# Mutating a minibinder against a small Rab-related GTPase

The target, a eukaryotic small Rab-related GTPase: MNKKKDPNFLIKILLLGDFGVGKTNFISCYILYSSHNSTIGVDFQFSSIEIDGELYKIQFFEIAGGERFRQITATYYKWMQGIIILYDATNQDSFDHLKYWFESIQKNANDDISLMIIGTKSDLVSEKAVDTEVAKNFADQLGISFFETSAKKNENIQESIQTFLKQLKKKATKITKENTKKKNIKLK

The starting design, a 65-residue helical minibinder: MTKVERLQLLLAMVIERMNELRAQGISVSEFEDEVESIRKMFFEGTDIDYVIQKMAELLEAVRAQ

The predicted pose of the binder on its target:
């Protein structure tokens, strides 16, 4: 029985966006279809991917909805390598609120954090409220990567994450022997 | 409720109680240090059941102040 190779790097990604834009469905769709690598288990919050011969563990975070949780949201930013900000392509208000999310990130996150904007529910063409060109221009003006995705059709989910991971691998946290020694000493 | 959501609720409750103590003029610096320590454990991949246990213990301590 061959033992699985442990990942050498960890990437932490926070998902932001209004309630109902599909943050959980986005993560679930990605993880479900990324389980193609049979040698590495898949978890709700974790996925593993090989990039240029190195194994990365990808950890996804989202914050519970509601007023109570607003005060903890910005406390996550300093621990993240990247933030994905989602809006619902059928809901103009969720797009208009991107300014709020962006302002919060600018105030509380490091300047070098990587960002991506995702417009969800792209399969609902007849209900589309947010024009693709308008959203793309908004992202371009901010220098932020942009995708429209559909969890229902599994469109652009893997592509958006793979594109984002290329930006993030430069910032990945090494899982080192020094950290392992500290944990072992504490547990012993 | 997921384990991650449970941890987020506990953290929110700890912060709420610390804010109440600050409003009363009571120092919370020891509690702030413990919050940061527990959060470091969480983001470094410590077992989530242990992290939840530590945050729940902190909540009890902050409430007892």
């Amino acid at each position: 029985m061959n033992k699985k190779k442990d990942p050498n790097f960890l990437i932490k990604i926070l998902l932001l966006g209004d309630f109902g834009v599909g943050k959980t469905n986005f993560i679930s769709c990605y993880i479900l279809y990324s389980s193609h690598n049979s040698t590495i288990g898949v978890d709700f919050q974790f996925s593993s991917i090989e990039i240029d011969g190195e194994l990365y563990k990808i950890q996804f975070f989202e914050i519970a909805g509601g007023e109570r949780f607003r005060q903890i949201t910005a406390t996550y930013y300093k621990w993240m390598q990247g933030i994905i900000i989602l809006y619902d392509a059928t809901n103009q208000d969720s797009f208009d609120h991107l300014k709020y999310w962006f302002e919060s990130i600018q105030k509380n996150a490091n300047d070098d954090i990587s960002l991506m904007i995702i417009g969800t529910k792209s399969d609902l063409v007849s209900e589309k409220a947010v024009d693709t060109e308008v959203a793309k221009n908004f992202a371009d003006q901010l220098g932020i990567s942009f995708f429209e995705t559909s969890a229902k059709k599994n469109e652009n989910i893997q592509e958006s994450i793979q594109t984002f991971l290329k930006q993030l691998k430069k910032k990945a946290t090494k899982i080192t022997k020094e950290n392992t020694k500290k944990k072992n000493i504490k547990l012993k | 409720m997921t384990k991650v959501e449970r941890l987020q609720l506990l953290l929110a409750m700890v912060i709420e109680r610390m804010n109440e103590l600050r409003a009363q003029g009571i120092s919370v610096s020891e509690f702030e240090d413990e919050v940061e320590s527990i959060r470091k454990m969480f983001f470094e991949g410590t077992d989530i059941d242990y992290v939840i246990q530590k945050m729940a213990e902190l909540l009890e301590a902050v409430r007892a102040q």

The site centers on a helical stretch of the target bearing Arg68, Phe69, Gln71, Ile72, Thr75, Tyr76, Lys78 and Trp79. Strand residues Lys12 and Phe61 and loop residues Glu62, Ile63, Ala64 and Met80 complete it.

Every structure and binding effect described here is computed, not measured. Each variant is built from and compared with the template, the best design so far. Mutated residues belong to the binder, and the residues they touch belong to the target.

## L9M

Q: Leu9, in the binder's first helix, packs against Arg68 and Phe69. Is L9M bad news for predicted binding?

A: Yes, very bad news. No reliable complex emerges. Methionine is also hydrophobic, but may fit less well than compact, branched leucine.

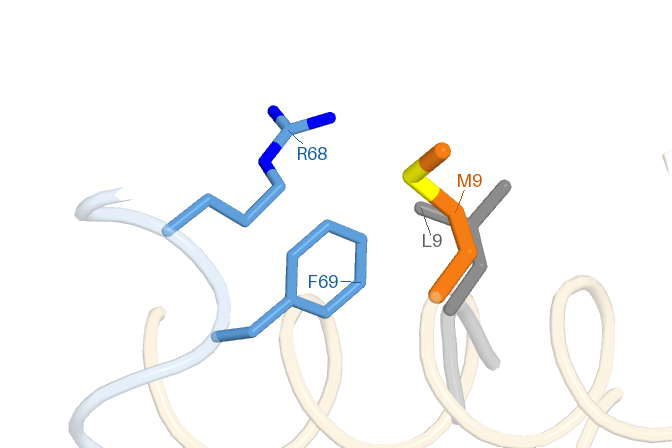
L9M beside Arg68 and Phe69, with the old side chain gray, the new one orange and target residues blue. Here and below, any dashes link polar atoms that lie close in one sampled model; a bond that most other predictions lack is treated as absent in the text.

## E44I

Q: Glu44, in the second helix, has no lasting contact with the target. Is E44I predicted to improve on the template?

A: No, it is a long step backward, and the binder's placement becomes uncertain. The contacts do not explain why.

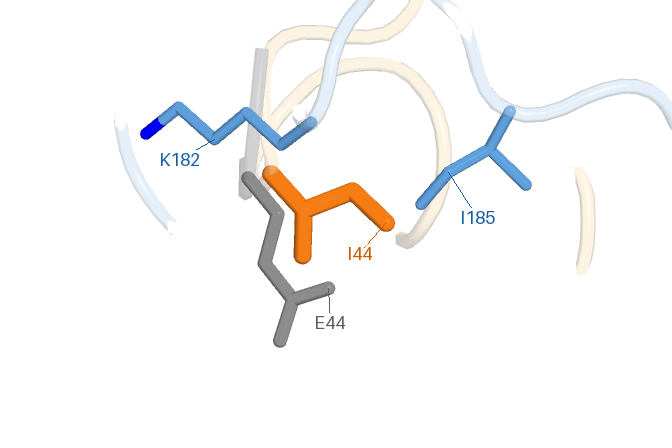
E44I with the target's Lys182 and Ile185.

## A12V

Q: Ala12, in the first helix, only grazes Arg68, Gln71 and Ile72. Is the A12V version expected to be the better binder?

A: Yes, and it becomes the template. Val12 packs against Arg68, Phe69 and Ile72, while the binder's Leu9 gives up Arg68. The two extra methyl groups probably fill space that alanine leaves empty.

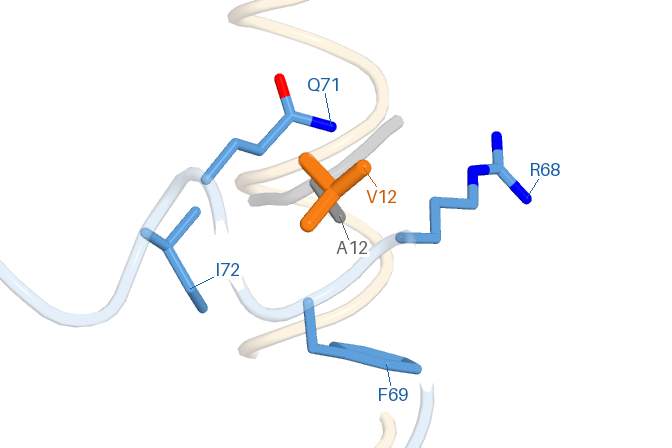
A12V with the target's Arg68, Phe69, Gln71 and Ile72.

## F43R

Q: Phe43, in the second helix, nestles among Lys12, Phe61, Tyr76, Trp79 and Met80. Would F43R make predicted binding worse or better?

A: Much worse, with no dependable binding arrangement. A positive charge is probably costly in a largely nonpolar pocket bordered by a lysine.

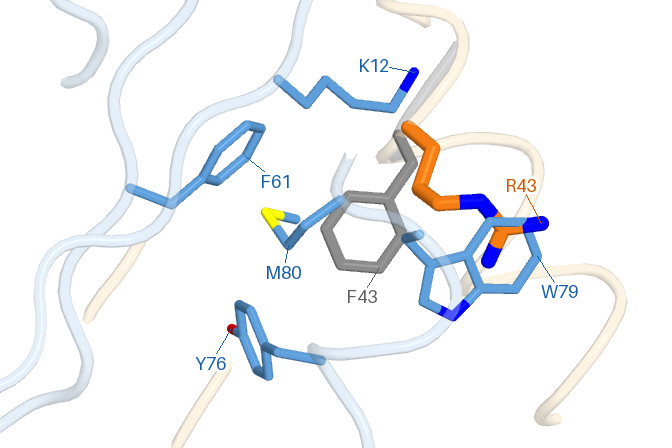
F43R overlaid on the template's pose, with the target's Lys12, Phe61, Tyr76, Trp79 and Met80.

## E36N+R39K+I48Y

Q: In the second helix, Glu36 forms a salt bridge with Lys78, and Arg39 hydrogen-bonds to Thr75 and rests on Tyr76. Ile48, in the third, touches the target's Phe44. Is E36N+R39K+I48Y predicted to enhance affinity, reduce it or leave it alone?

A: To reduce it sharply, leaving the docking unresolved. Losing the charge opposite Lys78 may contribute, but the three effects cannot be separated.

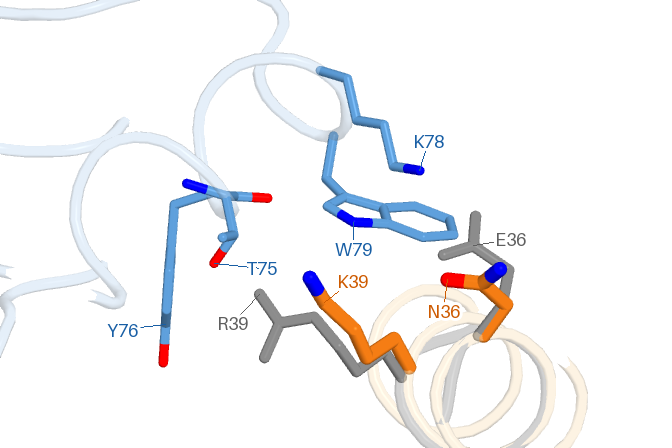
R39K and E36N overlaid on the template's pose, with the target's Thr75, Tyr76, Lys78 and Trp79.

## E16R

Q: Glu16, in the first helix, makes a salt bridge with Arg68. Is modelled binding stronger or weaker with E16R?

A: Far weaker, and no convincing complex forms. Reversing the charge likely turns attraction to Arg68 into repulsion.

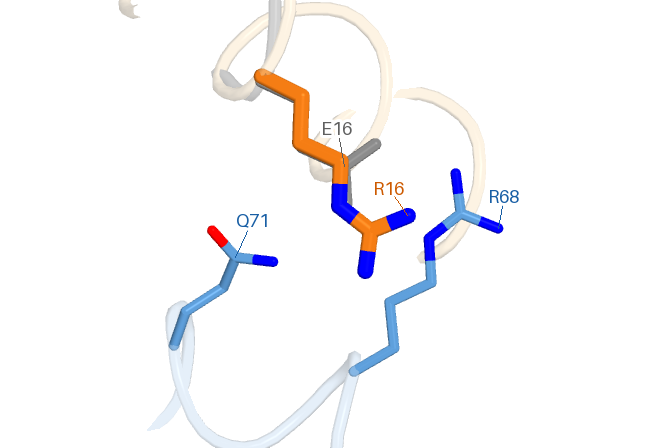
E16R overlaid on the template's pose, with the target's Arg68 and Gln71.

## F43W

Q: Phe43 occupies the pocket lined by Phe61, Tyr76 and Trp79. Is F43W bad news for predicted binding?

A: Yes, seriously so. The binder finds no clear position. Tryptophan stays aromatic, but its double ring may be too large.

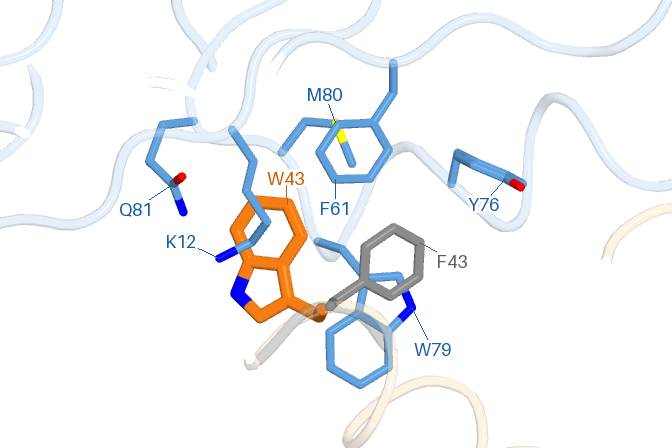
F43W overlaid on the template's pose, with the target's Lys12, Phe61, Tyr76, Trp79, Met80 and Gln81.

## E16F+E36M+F43L

Q: Glu16 pairs with Arg68, Glu36 pairs with Lys78, and Phe43 fills the aromatic pocket. Is E16F+E36M+F43L a predicted improvement?

A: No, it is a major setback, without a trustworthy fit. Both salt bridges and the pocket's ring go at once, and any of these losses could matter.

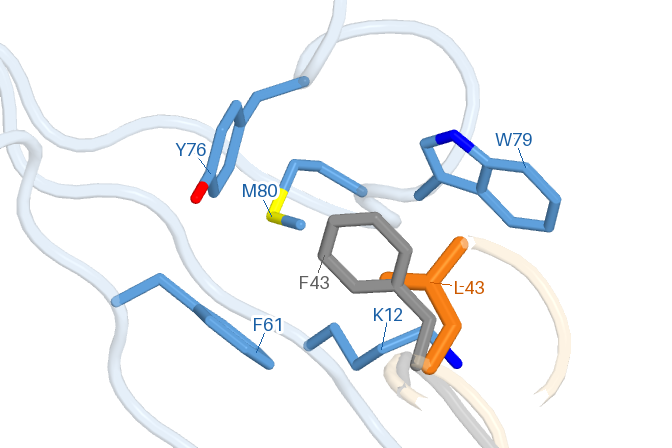
F43L overlaid on the template's pose, with the target's Lys12, Phe61, Tyr76, Trp79 and Met80.

## F42N

Q: Phe42, in the second helix, leans on the target's Phe44 and Phe61. Is the F42N version expected to be the better binder?

A: Yes, and it is the new template. Asn42 makes no persistent contact, so the contacts do not account for the gain. Packing here appears dispensable.

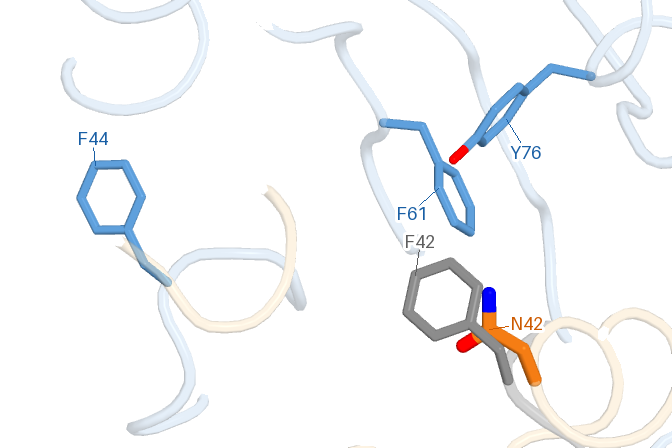
F42N with the target's Phe44, Phe61 and Tyr76.

## Q8N+I15M+E36Q

Q: Gln8, in the first helix, hydrogen-bonds to Tyr76 and the backbone of Glu62 and Ala64, and packs against Ile63, Phe69, Ile72 and Tyr76. Ile15 brushes Gln71 and Ile72, while Glu36 pairs with Lys78 and touches Trp79. Would Q8N+I15M+E36Q make predicted binding worse or better?

A: Much worse, with the binder's position in doubt. Asparagine may be too short for Gln8's hydrogen bonds, and Gln36 lacks the charge for a salt bridge, but neither mutation is isolated.

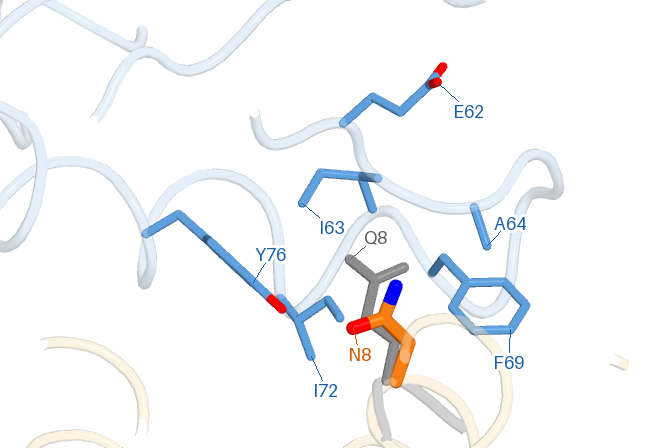
Q8N overlaid on the template's pose, with the target's Glu62, Ile63, Ala64, Phe69, Ile72 and Tyr76.

## I15T

Q: Ile15, in the first helix, lies just within reach of Gln71 and Ile72. Is I15T predicted to be affinity-enhancing, affinity-reducing or neutral?

A: Strongly affinity-reducing on this template, with no settled complex. Such light contacts do not explain so large a loss.

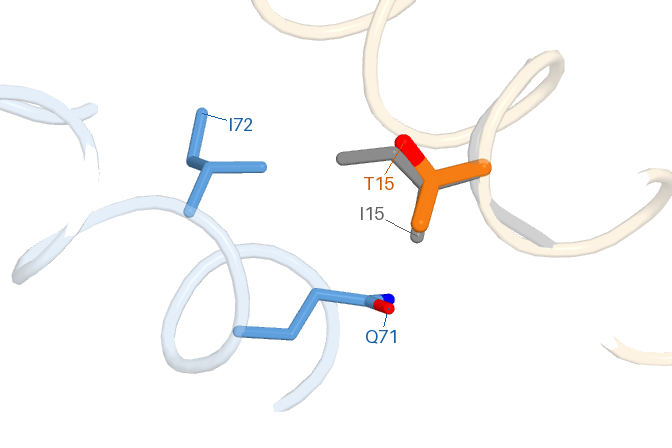
I15T overlaid on the template's pose, with the target's Gln71 and Ile72.

## Q8V

Q: Gln8 links Tyr76 and the backbone of Glu62 and Ala64 through hydrogen bonds. Is modelled binding stronger or weaker with Q8V?

A: Far weaker, and the docking is unreliable. Valine's short, nonpolar side chain cannot make those bonds, which is the likely cause.

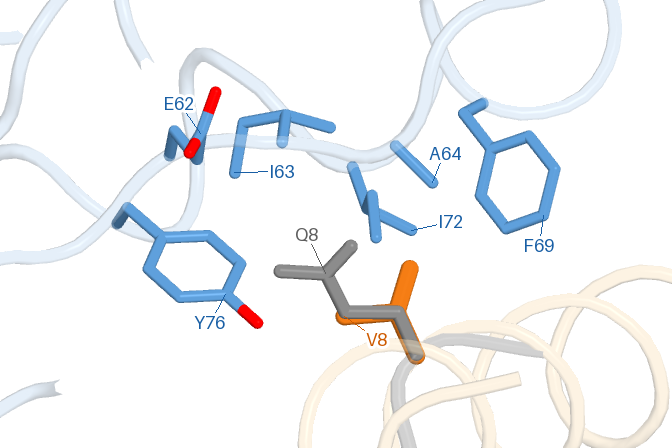
Q8V overlaid on the template's pose, with the target's Glu62, Ile63, Ala64, Phe69, Ile72 and Tyr76.

## F43Y

Q: Phe43 still contacts Lys12, Phe61, Tyr76, Trp79 and Met80. Is F43Y bad news for predicted binding?

A: Yes, very bad news, and no credible arrangement results. Tyrosine adds only a hydroxyl, which suggests the pocket has little room for extra bulk or polarity.

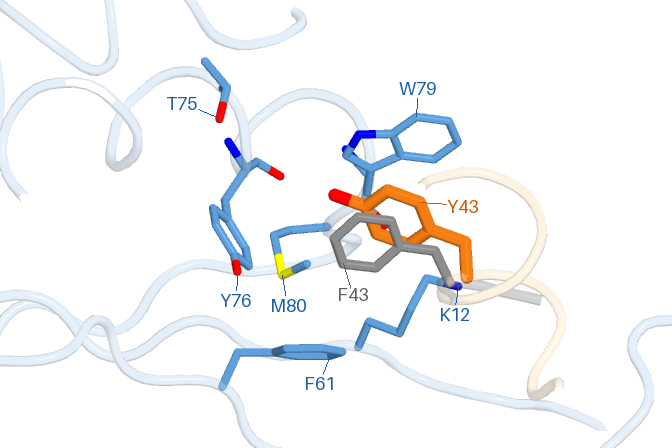
F43Y overlaid on the template's pose, with the target's Lys12, Phe61, Thr75, Tyr76, Trp79 and Met80.

## I15T+R39M+N42Y

Q: Ile15 skims Gln71 and Ile72, Arg39 touches and hydrogen-bonds to Thr75, and Asn42 has no stable partner. Is I15T+R39M+N42Y a predicted improvement?

A: Yes, and all three mutations enter the template. Met39 packs against Tyr76 and Tyr42 against Phe61, while Thr15 remains at the fringe. The binder's Leu11 also gains contact with Thr75, and its Glu16 hydrogen-bonds to Gln71.

Added packing on the target's aromatic rings may help, though no mutation can be credited individually. I15T fares badly alone, so its effect seems to depend on the accompanying mutations.

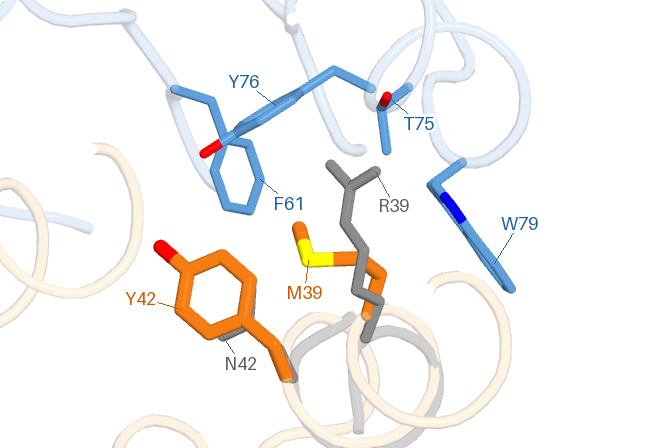
R39M and N42Y with the target's Phe61, Thr75, Tyr76 and Trp79.

## L11A+K40Q+F43S

Q: Leu11, in the first helix, packs against Ile72 and Thr75. In the second, Lys40 lies on Trp79 and Phe43 fills its pocket. Is the L11A+K40Q+F43S version expected to be the better binder?

A: No, a far poorer one that cannot be placed with confidence. Serine probably leaves the pocket empty, but the other mutations may also cost packing.

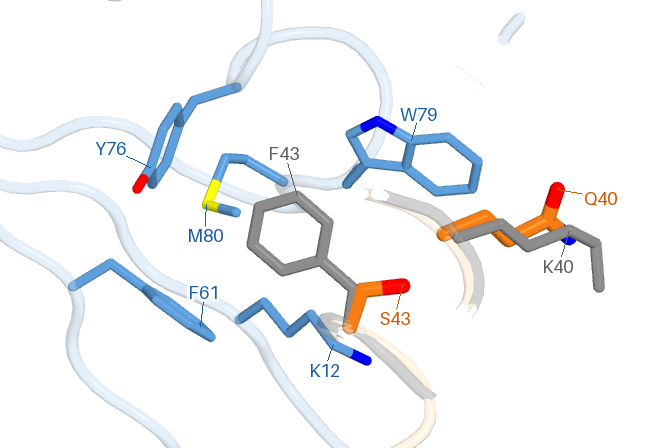
F43S and K40Q overlaid on the template's pose, with the target's Lys12, Phe61, Tyr76, Trp79 and Met80.

## Q8Y

Q: Gln8 keeps its hydrogen bonds to Glu62, Ala64 and Tyr76, and packs against Ile63, Phe69 and Ile72. Would Q8Y make predicted binding worse or better?

A: Much worse, with no well-defined complex. A bulky ring with one hydroxyl probably cannot reproduce the reach and bonding of glutamine's amide.

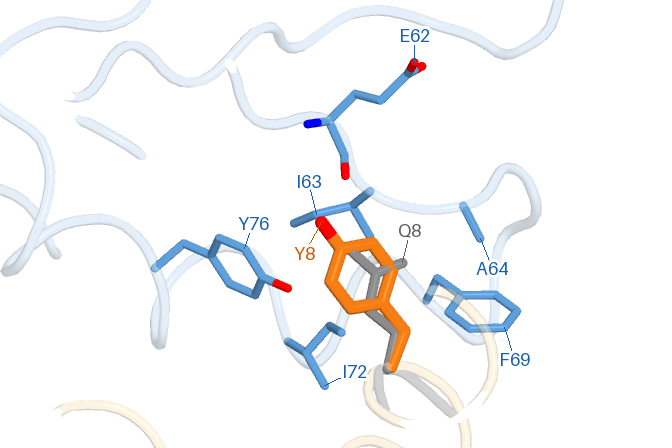
Q8Y overlaid on the template's pose, with the target's Glu62, Ile63, Ala64, Phe69, Ile72 and Tyr76.

## L11Y

Q: Leu11 rests on Ile72 and Thr75. Is L11Y predicted to be affinity-enhancing, affinity-reducing or neutral?

A: Affinity-reducing. Tyr11 keeps both contacts and adds a hydrogen bond to Thr75, but the binder's Phe43 loses touch with Lys12. The larger ring may shift the binder enough to outweigh the new bond.

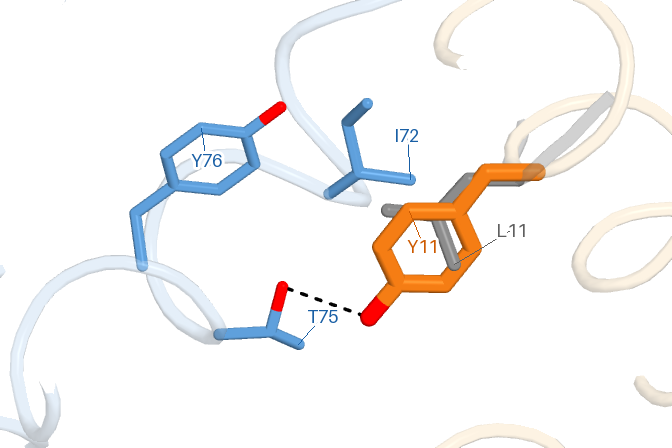
L11Y with the target's Ile72, Thr75 and Tyr76.

## The final design

The best design carries A12V+I15T+R39M+F42Y. It is predicted to bind far better than the start, and its interface is modelled with confidence.

Its sequence: MTKVERLQLLLVMVTERMNELRAQGISVSEFEDEVESIMKMYFEGTDIDYVIQKMAELLEAVRAQ

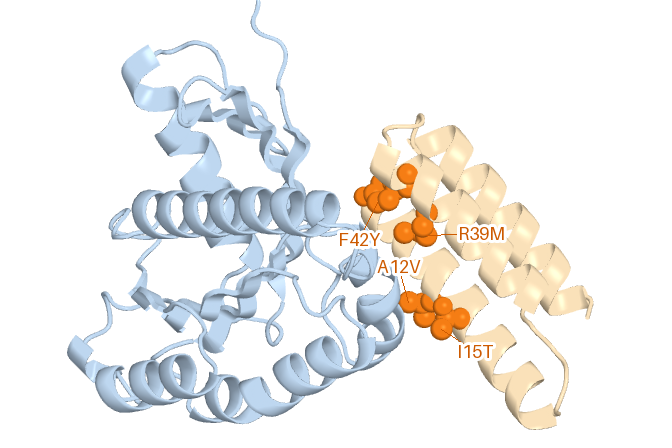
The final complex, with the target pale blue, the binder pale orange and the side chains that differ from the start as orange spheres.

## What this target wants

The predictions favor two anchors on the binder. Gln8 offers a long, neutral amide to Tyr76 and the backbone of Glu62 and Ala64. Phe43 sets a plain aromatic ring among Lys12, Phe61, Tyr76, Trp79 and Met80. Every variant that alters either anchor fares much worse.

Around the target's Phe69 and Ile72, they favor modest, branched hydrophobic side chains: the binder's Leu9, Leu11 and Val12. They also favor acidic residues at binder positions 16 and 36, facing Arg68 and Lys78, although position 36 is only changed alongside others.

Binder positions 39 and 42 are more flexible, with methionine and tyrosine favored as part of a combination that includes Thr15. The predictions discourage replacing the anchors, a positive charge opposite Arg68, a bulky ring at position 11, and assuming that a residue with little target contact, such as Ile15 or Glu44, is free to change.